The target is ribosome-binding factor A from Gammaproteobacteria.

Target sequence: MRSRQRLYQRPKHFGRELRVADFIQKELADLLRNKVRDPRINASELSVPEVKVSRDLAYADVYVARFLEHPTPTDPTDETVLDVLQRAAGFFRSELAARHSMRTTPELRFHLDRTEAEARRIEELLAQVRRA

Starting binder: SRRELIDRLKRLSRKLLAQLQKYLKENPDVPPETRELGEKTMKILRKIINADGPAMESVLENDAEDYKKNSRQYFRGKREYEERLQQ

Predicted starting complex, target first:
Amino acid sequence: MRSRQRLYQRPKHFGRELRVADFIQKELADLLRNKVRDPRINASELSVPEVKVSRDLAYADVYVARFLEHPTPTDPTDETVLDVLQRAAGFFRSELAARHSMRTTPELRFHLDRTEAEARRIEELLAQVRRA
Amino acid sequence: SRRELIDRLKRLSRKLLAQLQKYLKENPDVPPETRELGEKTMKILRKIINADGPAMESVLENDAEDYKKNSRQYFRGKREYEERLQQ
């Protein structure tokens, strides 16, 4: 029974790279929340608004959005966060492979845009004000 | 409280508006469709910033979905533009 289809993308008939991108996007969000132990990574600040997988499935470009409600001088820089994520790419790749039986898992390349995170926070606030 | 959420919403809206204005001014070669999405997003941010009680209810009812759609498509276009600059 397939009553619980993926909610955000349904590229079932074409675009294997699109299906892999959707999988990576969902699973990386979970891995960031539940499996990363580096103190410079705070999952509550991070989201993954997009993943693009190359047509040959060799690479996945992961777009990370970072929002700091109250930034301090001791917070890691965006560059530091990006370096930590990129150095952990092997760990993420291993975890993704364990969650899906793929012959190969794309290499992960991380990108970060703080302004997009702020835009997404405004979406959330609009919804919260409507419900309040 | 709802008042605190609205205050936070307006504060972030002012910040994002300034950032979008700056980016679009500094990047005149952004494709027209991406620029238009940015302008539509900024228009709604101005409505949020300036809304009193009844006007805020109108924004929540009539503009919130467009804000979501326009801003998400804007950032998609921005990424595509920036990727081309790296080539």
């Amino acid at each position: 029974m397939r009553s619980r289809q993926r909610l955000y993308q349904r590229p079932k008939h074409f675009g294997r790279e699109l299906r892999v991108a959707d999988f990576i996007q969902k699973e990386l969000a979970d891995l960031l929340r539940n499996k990363v132990r580096d103190p410079r990574i705070n999952a509550s600040e991070l989201s993954v608004p997009e993943v693009k997988v190359s047509r040959d499935l060799a690479y996945a470009d992961v777009y990370v959005a970072r929002f700091l409600e109250h930034p301090t001088p001791t917070d890691p820089t965006d560059e530091t966060v990006l370096d930590v994520l990129q150095r952990a790419a092997g760990f993420f790749r291993s975890e993704l492979a364990a969650r899906h039986s793929m012959r190969t898992t794309p290499e992960l390349r991380f990108h970060l845009d703080r302004t997009e995170a702020e835009a997404r926070r405004i979406e959330e606030l609009l919804a919260q004000v409507r419900r309040a | 409280s709802r008042r605190e959420l609205i205050d936070r919403l307006k504060r972030l809206s002012r910040k994002l508006l300034a950032q979008l204005q700056k980016y679009l001014k500094e990047n005149p070669d952004v494709p027209p469709e991406t620029r238009e999405l940015g302008e539509k997003t900024m228009k709604i941010l101005r409505k949020i910033i300036n809304a009193d009680g009844p006007a805020m209810e109108s924004v929540l009812e009539n503009d919130a979905e467009d804000y979501k759609k326009n801003s998400r498509q804007y950032f998609r276009g921005k990424r595509e533009y920036e990727e081309r600059l790296q080539q």

All structures and binding outcomes here are computed predictions, not laboratory measurements.

Trial 1 applies R8->A to the starting binder, the first template, and predicted affinity is about the same. The binder's first helix loses a salt bridge to target E69 and a like-charge approach to target R121, and the pose shifts. The two losses may offset each other, while alanine still touches target L125. The swap is not kept.

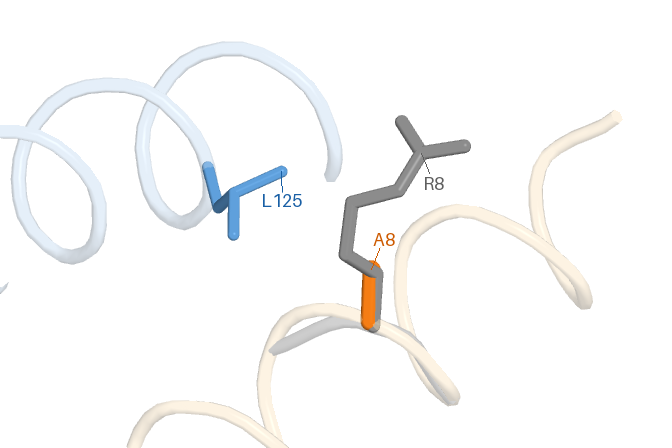
R8->A beside target L125, with the old binder overlaid on the new pose (old side chain gray, new orange, target residues blue). Here and below, any dashes link polar atoms that lie close in one sampled model; the text counts only contacts that most of the models share.

In trial 2, the K15->A + K68->I variant is predicted to bind much like the template. Alanine gives up a salt bridge to target E118, while isoleucine rests against target E123 as lysine did. The bridge appears dispensable in this pairing, and the template stands.

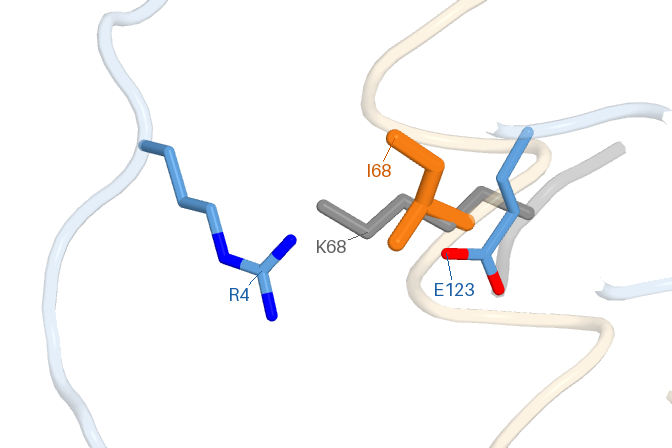
K68->I with target R4 and E123.

Trial 3, L12->F, likely has no effect on modelled binding. Leucine already meets target F67, R121 and I122. The larger ring also reaches target E69 and L125 without evident benefit, so leucine stays.

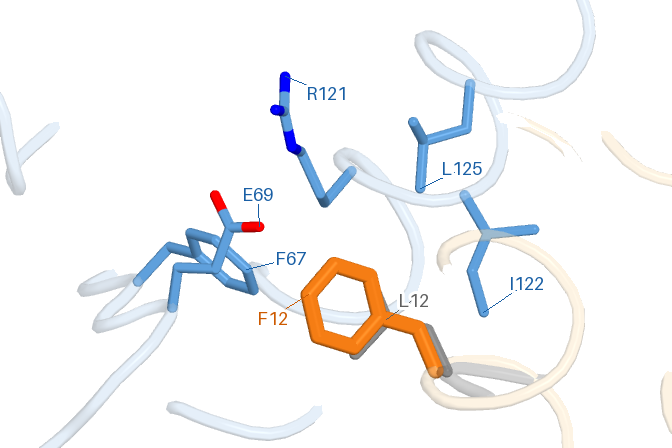
L12->F among target F67, E69, R121, I122 and L125.

For trial 4, R76->N, predicted affinity stays level with the template. This arginine in the binder's third helix only grazes target E50, and asparagine finds no lasting partner, so there seems little to lose. The swap is dropped.

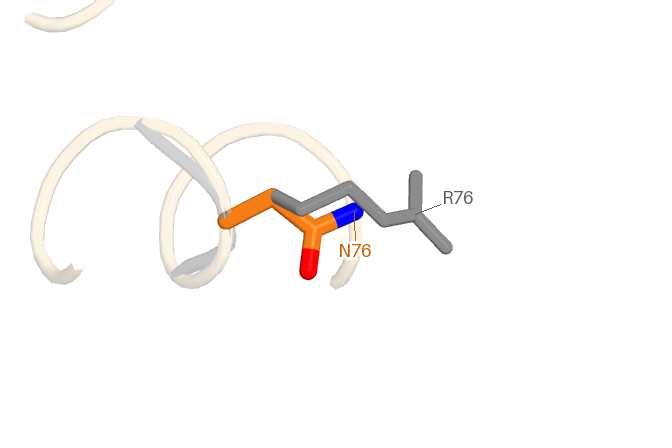
R76->N, with the old binder overlaid and no target residue near enough to draw.

In trial 5, the Q19->K variant is a stronger predicted binder than the template. Both side chains lie against target T115, but lysine turns a hydrogen bond with target E118 into a salt bridge. A positive charge plausibly suits this acidic spot on the target helix, although contacts also change elsewhere, including a new bridge from binder K22 to target E50. This variant becomes the template.

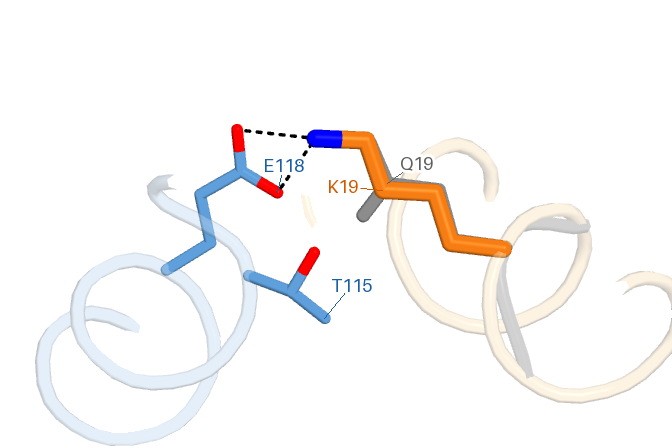
Q19->K with target T115 and E118, the old binder overlaid on the new pose.

Trial 6, R79->H, is predicted to enhance binding. Arginine in the third helix touches target F67 and pairs with target E116. Histidine gives up that charge pair, hydrogen-bonds to the backbone of target S44 and nestles against target E45, L46 and F67. Binder F75 and R76 also gain contact with target F67, and R76 forms a salt bridge to target E69. The compact ring may let this helix settle against the target's loops. The swap joins K19 in the template.

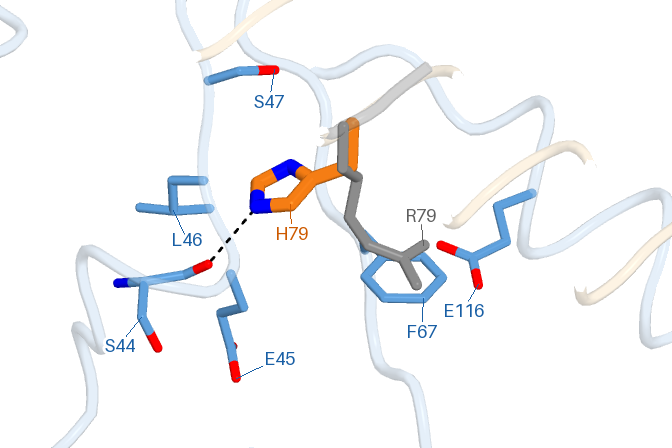
R79->H with target S44, E45, L46, S47, F67 and E116.

Trial 7, R8->V + L60->Q, shows no clear departure from the template in predicted affinity. Valine preserves contact with target L125. Where leucine lay against target L126 and V129, glutamine hydrogen-bonds to the L126 backbone and touches V129 and R130, perhaps an even trade of nonpolar for polar contact. Neither swap is kept.

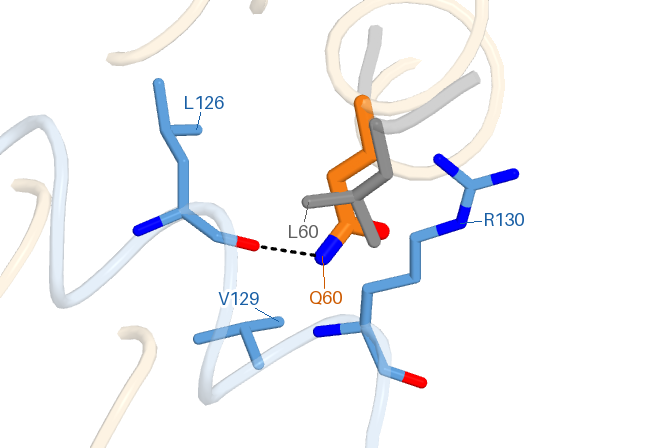
L60->Q with target L126, V129 and R130.

In trial 8, the E4->G variant is essentially no different from the template in computed binding. Neither residue at this first-helix position engages the target consistently, and glutamate stays.

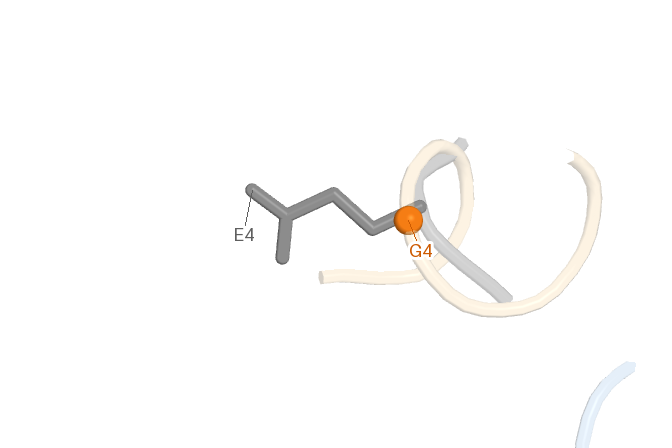
E4->G, with no target residue near enough to draw.

Trial 9 repeats L12->F on the current template and likely leaves predicted binding unchanged. The ring retains contact with target R121 and I122 and adds L125, while some packing lapses elsewhere, including binder A64 against target L126. Extra bulk again brings no net gain and is not adopted.

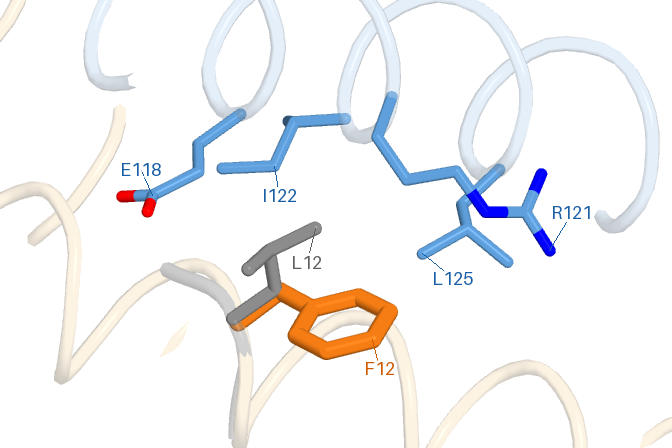
L12->F with target E118, R121, I122 and L125.

For trial 10, R8->E, expected affinity roughly matches the template. Reversing the charge removes the like-charge approach to target R121 and preserves contact with target L125. Together with the alanine and valine variants, this suggests that charge matters little here. Arginine remains.

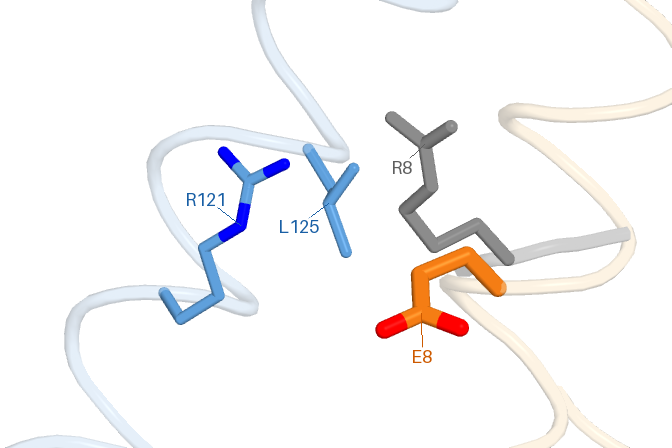
R8->E with target R121 and L125.

In trial 11, the R76->K variant is predicted to bind about as well as the template. Lysine reproduces arginine's contact with target F67 and its salt bridge to target E69, so either long, positive side chain seems to serve. The template is unchanged.

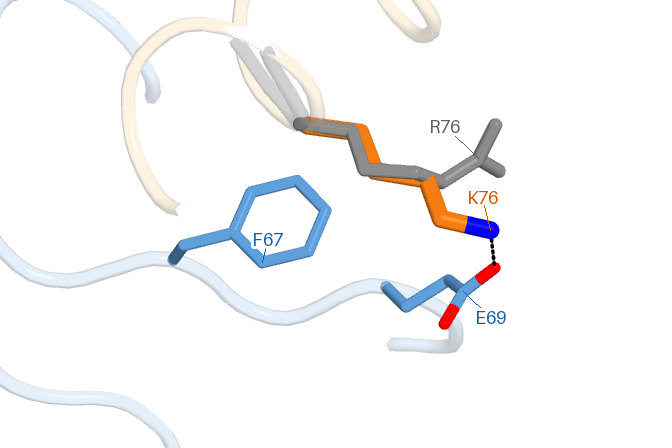
R76->K with target F67 and E69.

Trial 12, K19->D + H79->R, is predicted to diminish binding sharply. Aspartate puts a negative charge beside target E118, where lysine formed a salt bridge. Arginine abandons histidine's site around target S44 for target E50, Y63 and E116. The pose shifts, and binder F75 and R76 leave target F67. Repulsion and lost packing probably both contribute, but this trial cannot separate them. Both swaps are discarded.

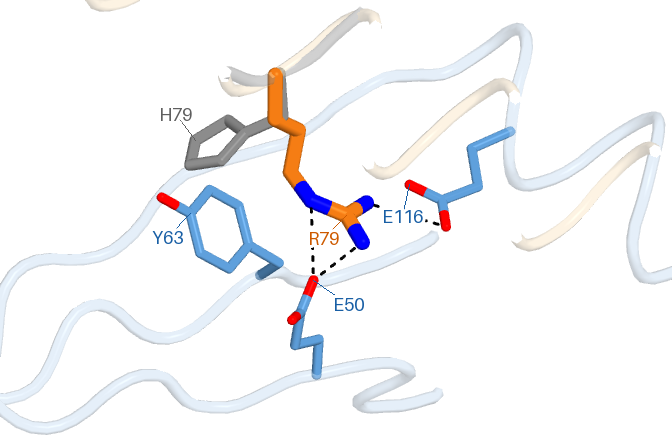
H79->R with target E50, Y63 and E116, the old binder overlaid on the new pose.

Trial 13, L16->W, brings a large decline from the template in predicted affinity. Leucine in the first helix fits against target A119 and I122. Tryptophan keeps both and adds target T115, so the local contacts alone do not explain the drop. Its bulk may disturb the third helix, where binder K78 loses its bridge to target D113 and binder E82 leaves target P49. Leucine is retained.

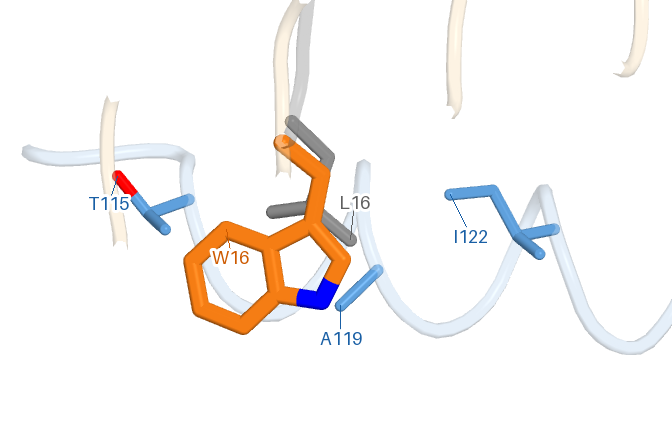
L16->W with target T115, A119 and I122.

In trial 14, the R2->L + S13->F variant is comparable to the template in modelled binding. Leucine forfeits arginine's packing and backbone hydrogen bonds with target V129 and A132, while phenylalanine leans on target I122, which serine hardly reached. A gain may balance a loss, or both may be minor. Neither swap carries forward.

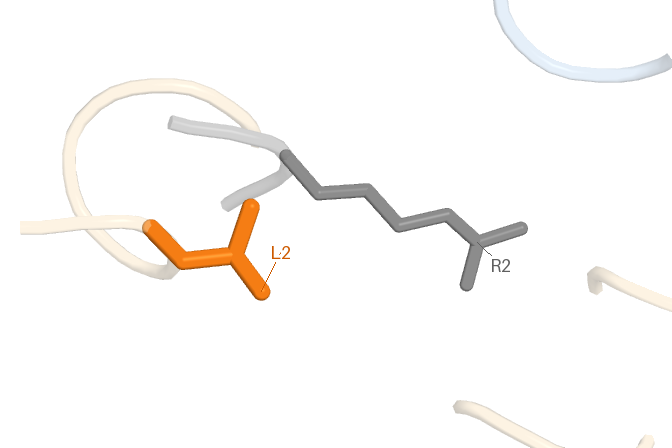
R2->L, with the old binder overlaid and no target residue near enough to draw.

Trial 15, H79->R + Q86->N, likely diminishes predicted binding. Arginine regains the bridge to target E116 but loses the hydrogen bond to target S44, and binder F75 and R76 again part from target F67. Near the binder's end, the shorter asparagine loses glutamine's contacts with target S47 and V48, keeping A29 and adding a backbone hydrogen bond with R33. Either swap could contribute, and both are dropped.

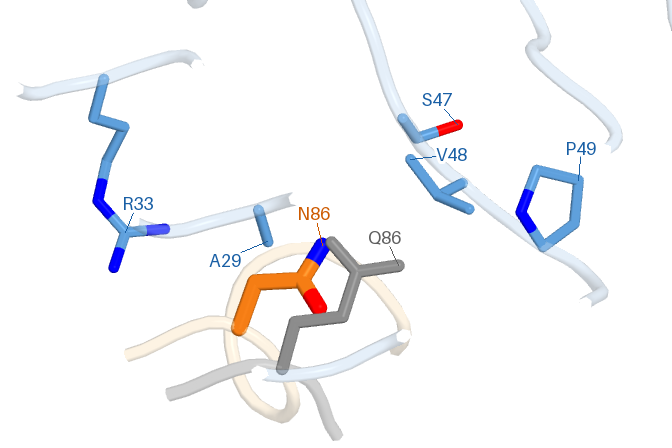
Q86->N with target A29, R33, S47, V48 and P49.

For trial 16, L12->I + H79->R, predicted affinity falls below the template. Isoleucine keeps target I122 and exchanges target R121 for E118. Arginine again loses histidine's hold on target S44, E45 and L46, and binder R76 loses its bridge to target E69. Since trial 6 isolates the opposite swap, position 79 is the likelier cause. The template stands.

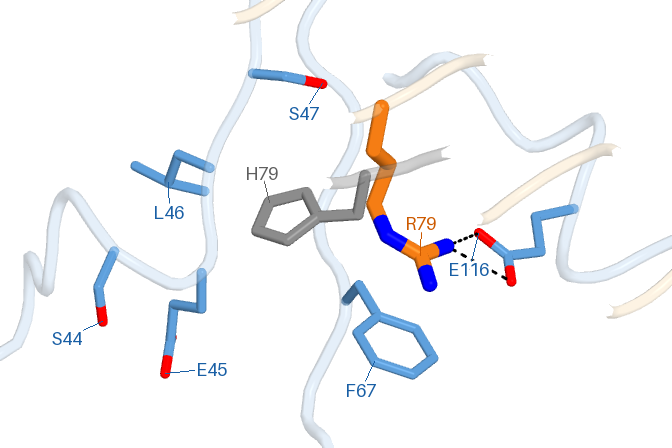
H79->R with target S44, E45, L46, S47, F67 and E116.

In trial 17, the K25->N + R72->Y variant is a stronger predicted binder than the template. Binder position 25 has no stable target contact before or after. In the third helix, R72 pairs with target E123 but sits against the like-charged target R120. Tyrosine instead lies against target F67 and E69 and hydrogen-bonds to the E69 backbone, while binder K68 takes over the bridge to E123. The contacts point to tyrosine, although neither swap is tested alone. Both are kept.

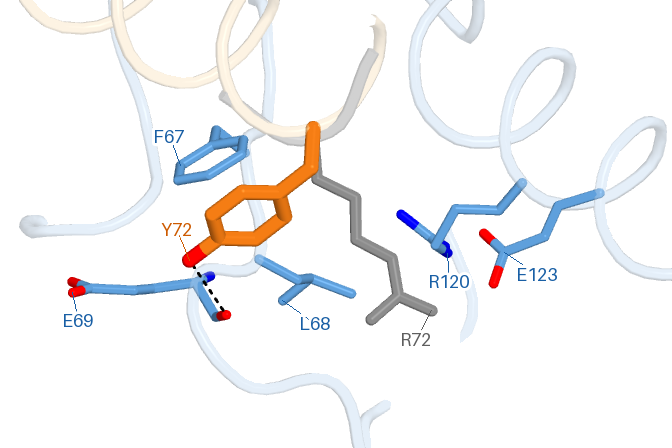
R72->Y with target F67, L68, E69, R120 and E123.

The best design carries Q19->K + K25->N + R72->Y + R79->H. It is predicted to bind far better than the starting binder, with a confidently modelled interface.

Final binder: SRRELIDRLKRLSRKLLAKLQKYLNENPDVPPETRELGEKTMKILRKIINADGPAMESVLENDAEDYKKNSYQYFRGKHEYEERLQQ

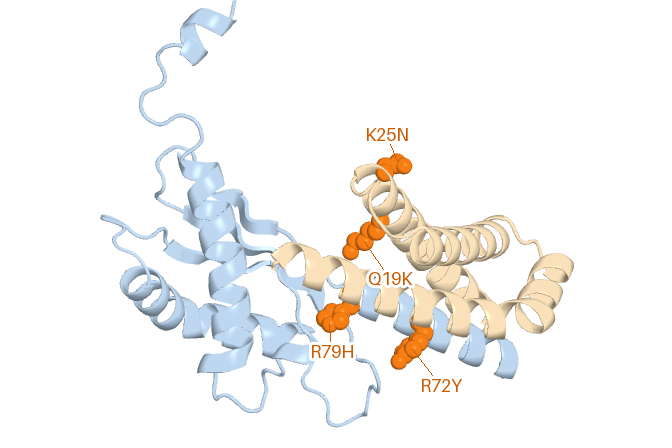
The final complex, with the target pale blue, the binder pale orange and side chains that differ from the start as orange spheres.

The predictions favor a binder that covers two target surfaces. Along the target's last helix, binder L9, L12, L16, L60 and Y67 supply nonpolar contact to the stripe formed by target I122, L125, L126 and V129, and a positive side chain at binder position 19 pairs with target E118. On the second surface, around target S44 to L46, F67 and E69, the predictions favor rings that both pack and hydrogen-bond to the backbone: histidine at binder position 79 and, less certainly, tyrosine at 72. Binder F75 and either arginine or lysine at 76 support them.

Binder positions 4 and 8 tolerate the swaps tried, and phenylalanine at 12 adds no predicted benefit. The predictions disfavor tryptophan at 16 and arginine at 79. Aspartate at 19 and asparagine at 86 also warrant caution, although each appears only alongside that arginine.